Side-chain chemistry of a minibinder against a bacterial multidrug DMT transporter permease

A protein surface that mixes charged and oily side chains poses a double problem. A binder gains from covering the nonpolar groups, but in doing so it may strip water from nearby charges, which then need partners of their own. The site considered here, on a bacterial multidrug DMT transporter permease, is such a surface, with glutamates and lysine lying beside aromatic rings across helices and a stretch of strand.

The target sequence, which may be one domain of the protein, is: MAVEIKYVVVRGGVEKMTFASKKEADAYDKLLDTADELMTLLAGAPIELAPEQQESLAFYLAEQRDVLQTLLRGGKVQAGTKEEEASAAKRKEKPLKQVA

The starting design, a helical minibinder of 77 residues, is: SARRRFLRDIAEVEGLSAEEKSLIRNYMMYSATRAEKGGIEALDRALEEVAEKYPPGYDVAKRFVEDMKREIAAARQ

Backbone model:
Amino acid sequence: MAVEIKYVVVRGGVEKMTFASKKEADAYDKLLDTADELMTLLAGAPIELAPEQQESLAFYLAEQRDVLQTLLRGGKVQAGTKEEEASAAKRKEKPLKQVA
Amino acid sequence: SARRRFLRDIAEVEGLSAEEKSLIRNYMMYSATRAEKGGIEALDRALEEVAEKYPPGYDVAKRFVEDMKREIAAARQ
């Protein structure tokens, strides 16, 4: 049997996920750090979110940090399939007459 | 979208704690992002880990992986 090395990301005593490389584990750990900071930011927002929705949004924003940085510097949102789809859903809310 | 459907479906799975659901959500989302950037194998590895460690989440995760692979293939062709 060969020796296999696994890298485990642990948060608050809970094993999150296991990775074959330290680079992936470190990247995931850093992503979770960013998501935790965004959870704190979102907790101050004047909007009601279920806990799992807040977490999912925070994680999404963490994954989109490059796009967010561009937007905050006055750049444009690049058309990506997932980003464009999410933005379109939010901004294309239909008028009431579309009750169709 | 595959992501929105997955997030909705995993919330309804019985037999998983809120922390386990959080873990599955985050890892599957991360793996999907890796797959979109060319690392399609990340989805397969994530599904295997869910099957081994969190069996109640397997069906939902499998559907997500299938949907994501379909979306990625369509986007590349």

All structures and binding outcomes here are computer predictions, not measurements.

The starting binder meets the target mainly through its second helix. Binder Y30 lies against target F19, Y28, L31 and F59, and binder N26 and M29 also rest on that F59. Binder S22 and R25 make polar contacts with target E55, and binder T33 does so with target E63. Each round modifies the best design so far, called the parent. Substitutions always refer to the binder.

Round 1 makes N26M, replacing the asparagine in helix 2 that rests on target F59. The variant is predicted to bind the target worse than the parent. It has no reliably modelled position on the target, so its contacts cannot be read. Methionine often suits an aromatic neighbour, but this position may prefer a shorter or more polar side chain.

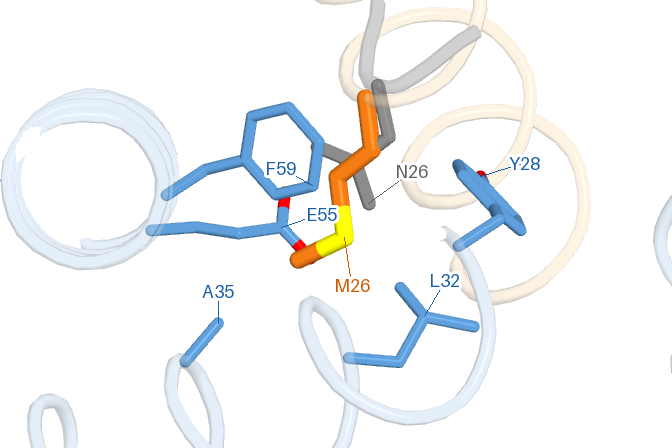
N26M is shown near target Y28, L32, E55 and F59, with the old side chain in gray, the new one in orange and target residues in blue. Here and below, any dashes link polar atoms that lie close in one sampled model; some don't hold up in repeat predictions, and the text doesn't count them.

Round 2 makes T33Y, further along helix 2, where the threonine touches target E63 and hydrogen bonds to it. The variant's predicted affinity comes out behind the parent's, and its placement is uncertain. Both residues carry a hydroxyl, but tyrosine holds it much further from the backbone, plausibly too far to keep the same bond.

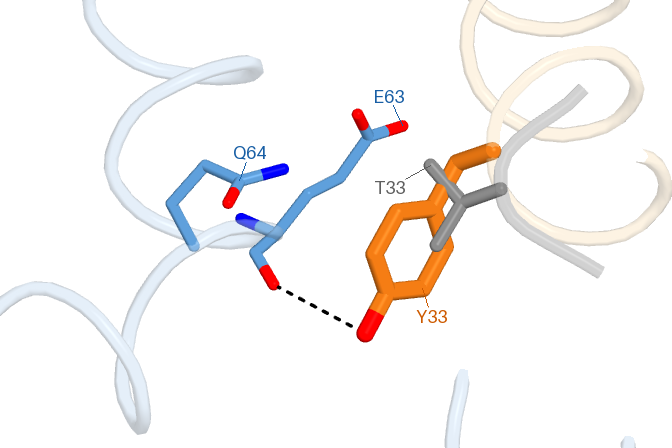
T33Y is shown with target E63 and Q64.

Round 3 combines R25I and E49R. The arginine in helix 2 lies against target E52 and forms a salt bridge with target E55, while the glutamate in helix 3 only grazes target T18. This variant is expected to bind far less strongly than the parent. No dependable complex emerges. Isoleucine cannot pair with an acidic side chain, which is a likely cost, although the charge reversal at position 49 may contribute too.

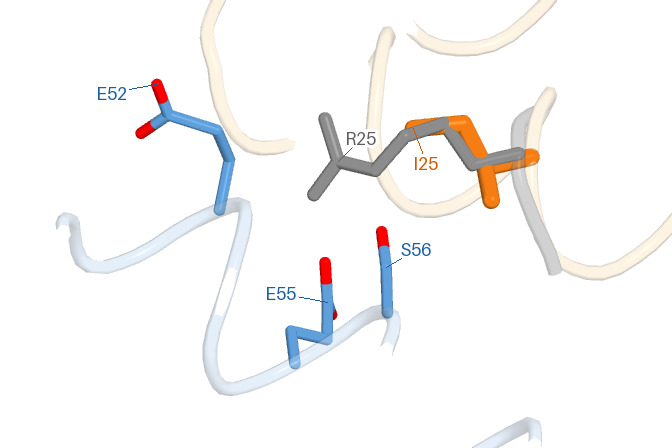
R25I is shown near target E52, E55 and S56, with the variant laid onto the parent's pose.

Round 4 pairs R25A with N26M, replacing both the salt bridge partner of target E55 and the asparagine on target F59. The variant shows reduced binding in the prediction, again without a trustworthy arrangement of the two chains. Since N26M is unfavorable alone, this pair says little about the alanine.

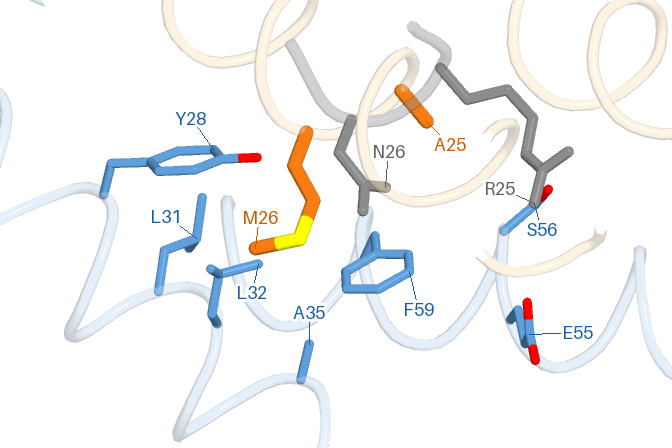
R25A and N26M are shown with target residues including Y28, L32, E55 and F59.

Round 5 makes S1L and N26D. The serine at the binder's amino terminus has no lasting target contact, and the asparagine sits on target F59. Relative to the parent, the pair weakens the modelled association. The geometry is unresolved. Aspartate is nearly the same shape as asparagine, so its negative charge near target E55 is a reasonable suspect, though S1L is not tested separately.

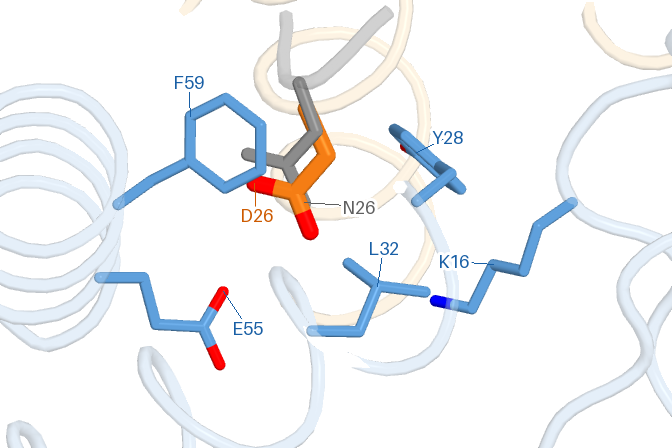
N26D is shown with target K16, Y28, L32, E55 and F59.

Round 6 makes N26L and T33H, at the positions that meet target F59 and E63, respectively. The prediction is that this variant binds worse, and it cannot be placed with confidence. Either substitution could be responsible, but the result agrees with rounds 1 and 2 in suggesting that compact, neutral polar residues suit these positions.

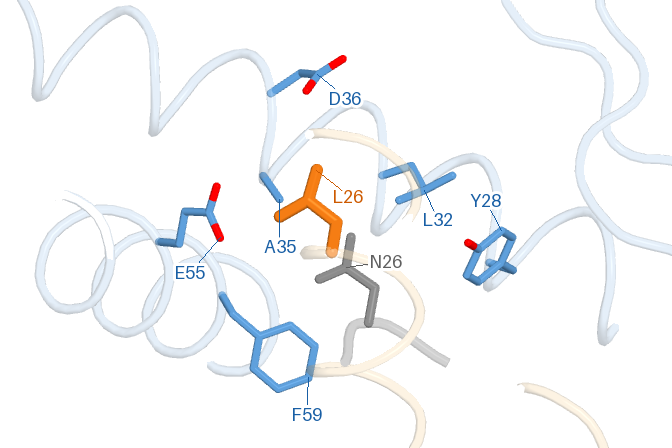
N26L is shown with target residues including Y28, L32, D36 and F59.

Round 7 makes R25K and Y30A. The arginine pairs with target E55, and the tyrosine lies among target F19, Y28, L31 and F59. Computed affinity falls far behind the parent's, with no reliable structure to inspect. Lysine preserves the positive charge, whereas alanine gives up an entire ring, so lost nonpolar packing is the likelier cause. The shorter reach of lysine may also matter.

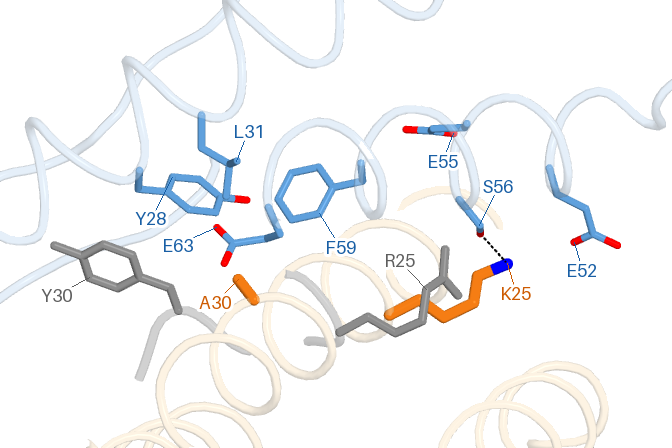
R25K and Y30A are shown with target residues including Y28, L31, E55 and F59.

Round 8 makes E36M, at a position in helix 2 with no persistent target contact. The variant is expected to bind about as strongly as the parent, which is retained. Methionine finds no steady partner either, so this position probably lies outside the working interface.

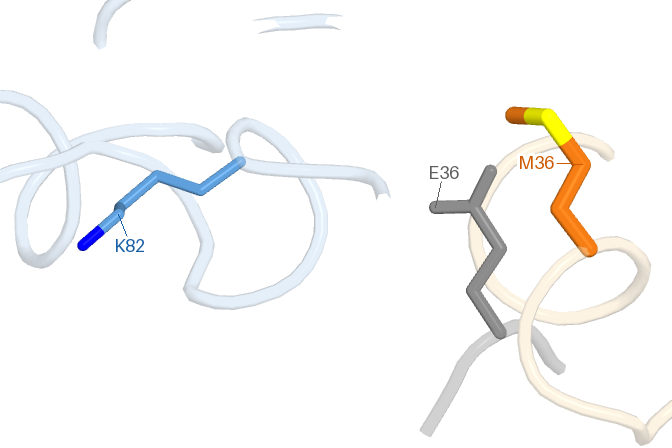
E36M is shown with target K82.

Round 9 makes R25A alone, removing the side chain that meets target E52 and E55. The variant shows reduced predicted binding. Although its placement is uncertain, the single substitution ties the loss to the arginine, most likely because a long, positive side chain complements this acidic patch.

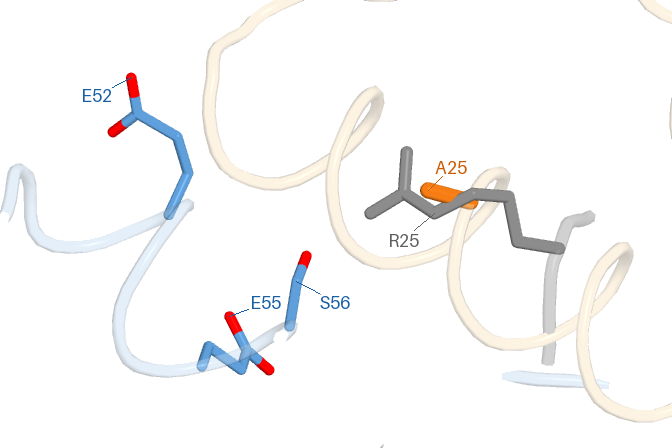
R25A is shown with target E52, E55 and S56.

Round 10, still working from the starting design, makes Y27G and R34L in helix 2. The tyrosine rests on target M17, and the arginine has no stable contact. Together the substitutions greatly strengthen the predicted association, and the variant becomes the parent.

The backbone of binder G27 now hydrogen bonds to target Y28, and binder L34 lies against target F19 and E24. Unchanged binder residues gain contacts as well: Y30 hydrogen bonds to the backbone of target E24, R45 forms a salt bridge with that glutamate, and E49 hydrogen bonds to the backbone of target T18. Glycine usually destabilizes a helix, but here removing a bulky ring may let the chains settle closer while leucine adds nonpolar contact. Their separate contributions are unknown.

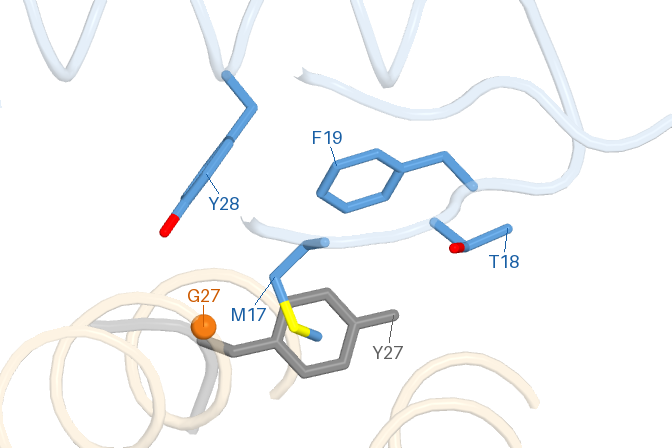
Y27G is shown with target M17, T18, F19 and Y28.

Round 11 makes E49Y in helix 3. In the new parent, this glutamate touches target M17 and T18 and hydrogen bonds to both the backbone and side chain of T18. Predicted affinity comes out about even, so the parent stays. The tyrosine lies along target K16, M17 and T18 and hydrogen bonds to the backbone and side chain of target E15. Meanwhile, binder R45 gains contact with target F19 but loses its salt bridge to target E24. The gains and losses appear to cancel.

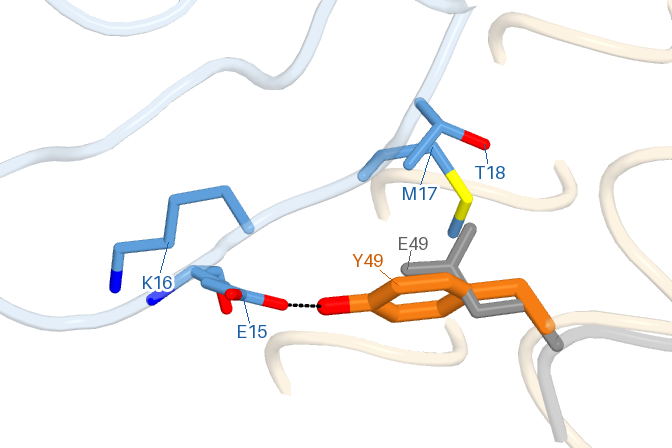
E49Y is shown with target E15, K16, M17 and T18.

Round 12 makes R25N and M29K, replacing the arginine at target E52 and E55 and the methionine on target F59. The variant is computed to bind far less strongly than the parent. The asparagine merely brushes target S56, and the lysine hydrogen bonds to that serine instead of covering the ring. Moving the positive charge one helical turn thus seems a poor trade for a salt bridge and a nonpolar contact.

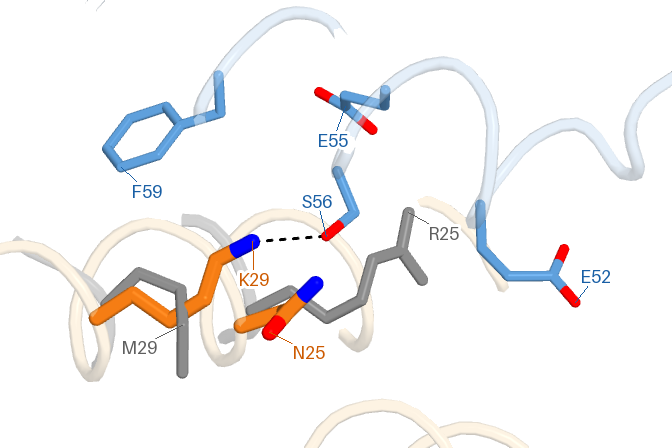
R25N and M29K are shown with target E52, E55, S56 and F59.

Round 13 makes E49F, again replacing the glutamate that touches target M17 and hydrogen bonds to target T18. The variant shows improved predicted binding and becomes the parent. Phenylalanine lies along the target strand from E15 to T18, and binder A46 now meets target M17. As in round 11, binder R45 exchanges its salt bridge for contact with target F19.

A ring alone cannot explain the gain, since tyrosine has one too. Its hydroxyl may cost as much to remove from water as its hydrogen bonds repay, or it may hold the ring in a less favorable position.

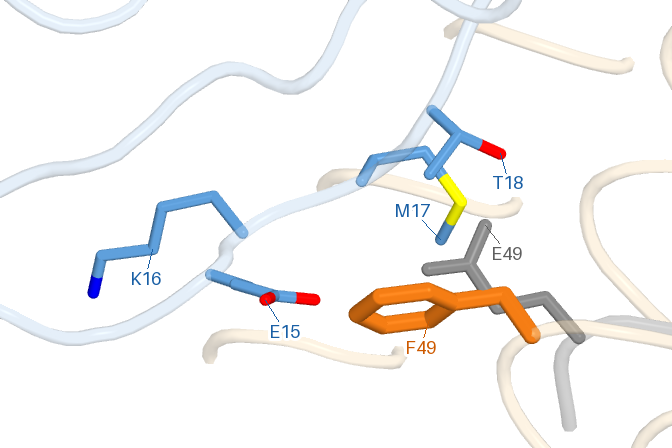
E49F is shown with target E15, K16, M17 and T18.

Round 14 makes L7N and L34A. The first leucine, in helix 1, has only glancing contact with target S56, while the second rests on target F19 and E24. Relative to the parent, the pair weakens the computed association. Binder N7 still grazes target S56, but A34 has no steady contact. Binder M29 also leaves target F59, and binder Y30 loses its bond to the target backbone. New hydrogen bonds, from binder N26 to target E55 and from binder Y54 to the backbone of target E15, apparently do not compensate. Lost packing at position 34 is a plausible cause, though a polar residue at position 7 could also disturb the binder's fold.

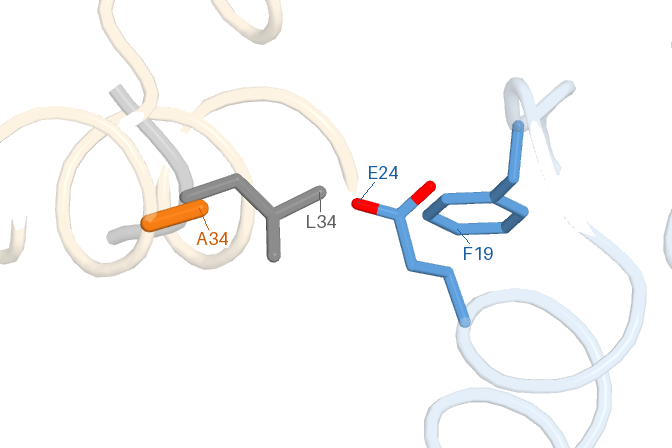
L34A is shown with target F19 and E24.

Round 15 makes N26R and G27A. The asparagine contacts target F59, and the glycine backbone bonds to target Y28. This variant is predicted to bind worse than the parent. Yet the arginine lies against target L32 and F59 and forms salt bridges with target D36 and E55, while the alanine keeps the backbone bond and touches target M17. These contacts do not explain the loss, a reminder that an interface can look richer without being more favorable.

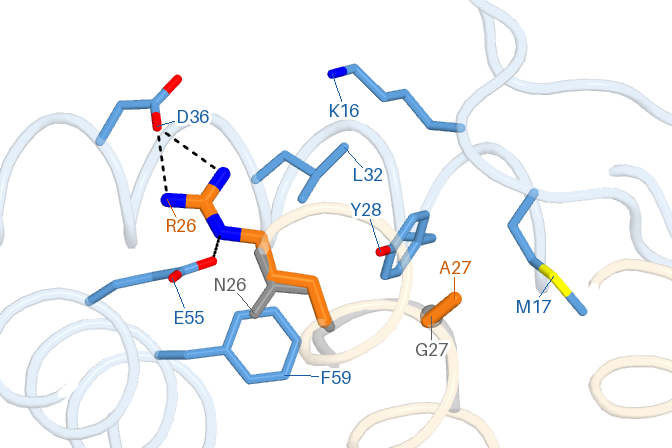
N26R and G27A are shown with target residues including M17, Y28, D36, E55 and F59.

Round 16 makes L23T and E48S. The leucine in helix 2 leans on target K16, and the glutamate in helix 3 has no sustained target contact. Predicted affinity comes out ahead of the parent's, and both substitutions are kept. Threonine preserves the contact with target K16 and adds a hydrogen bond to it, while binder E19 gains a salt bridge to the same lysine. Giving that charge polar partners probably helps, although an indirect effect of E48S cannot be excluded.

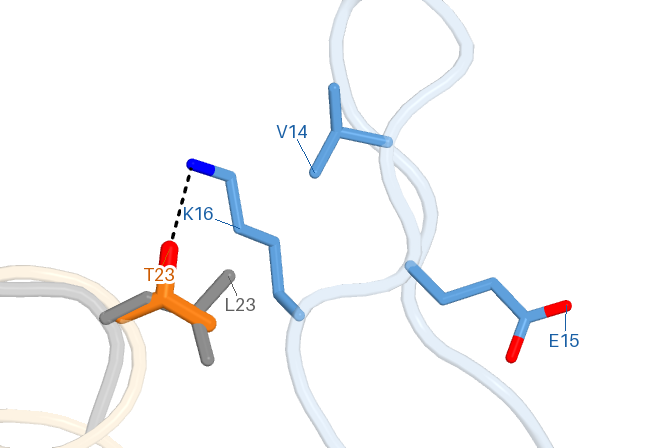
L23T is shown with target V14, E15 and K16.

The best design overall carries L23T, Y27G, R34L, E48S and E49F, and it is predicted to bind far better than the starting design, with a confidently modelled interface. Its sequence is: SARRRFLRDIAEVEGLSAEEKSTIRNGMMYSATLAEKGGIEALDRALSFVAEKYPPGYDVAKRFVEDMKREIAAARQ

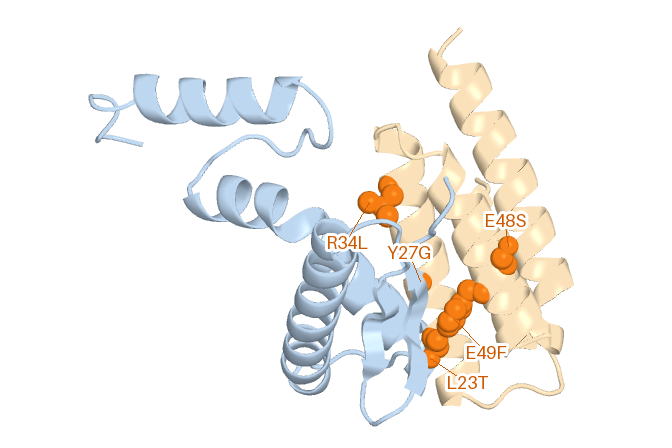
The whole final complex is shown with the target in pale blue, the binder in pale orange and the side chains that differ from the start as orange spheres.

Against this target, the predictions favor a nonpolar center supplied by helix 2. That means an aromatic ring at binder position 30 against target F19, Y28 and L31, methionine at 29 on target F59, and leucine at 34 on target F19 and E24, accompanied by glycine at 27. Helix 3 extends the surface onto the target strand, where phenylalanine at 49 is preferred to glutamate or tyrosine, with binder R45 and A46 packing alongside.

Around that center, the predictions favor matched polar partners. Binder R25 and S22 engage target E55, binder T33 bonds to target E63, binder T23 and E19 meet target K16, and binder K53 pairs with target E15. At binder position 26, no variant tried improves on the small, neutral asparagine. The changes to avoid are removing the arginine at 25 and putting methionine at 26 or tyrosine at 33. On the less direct evidence of paired substitutions, the predictions also disfavor placing a charge at 26 or 29 and cutting 30 or 34 back to alanine.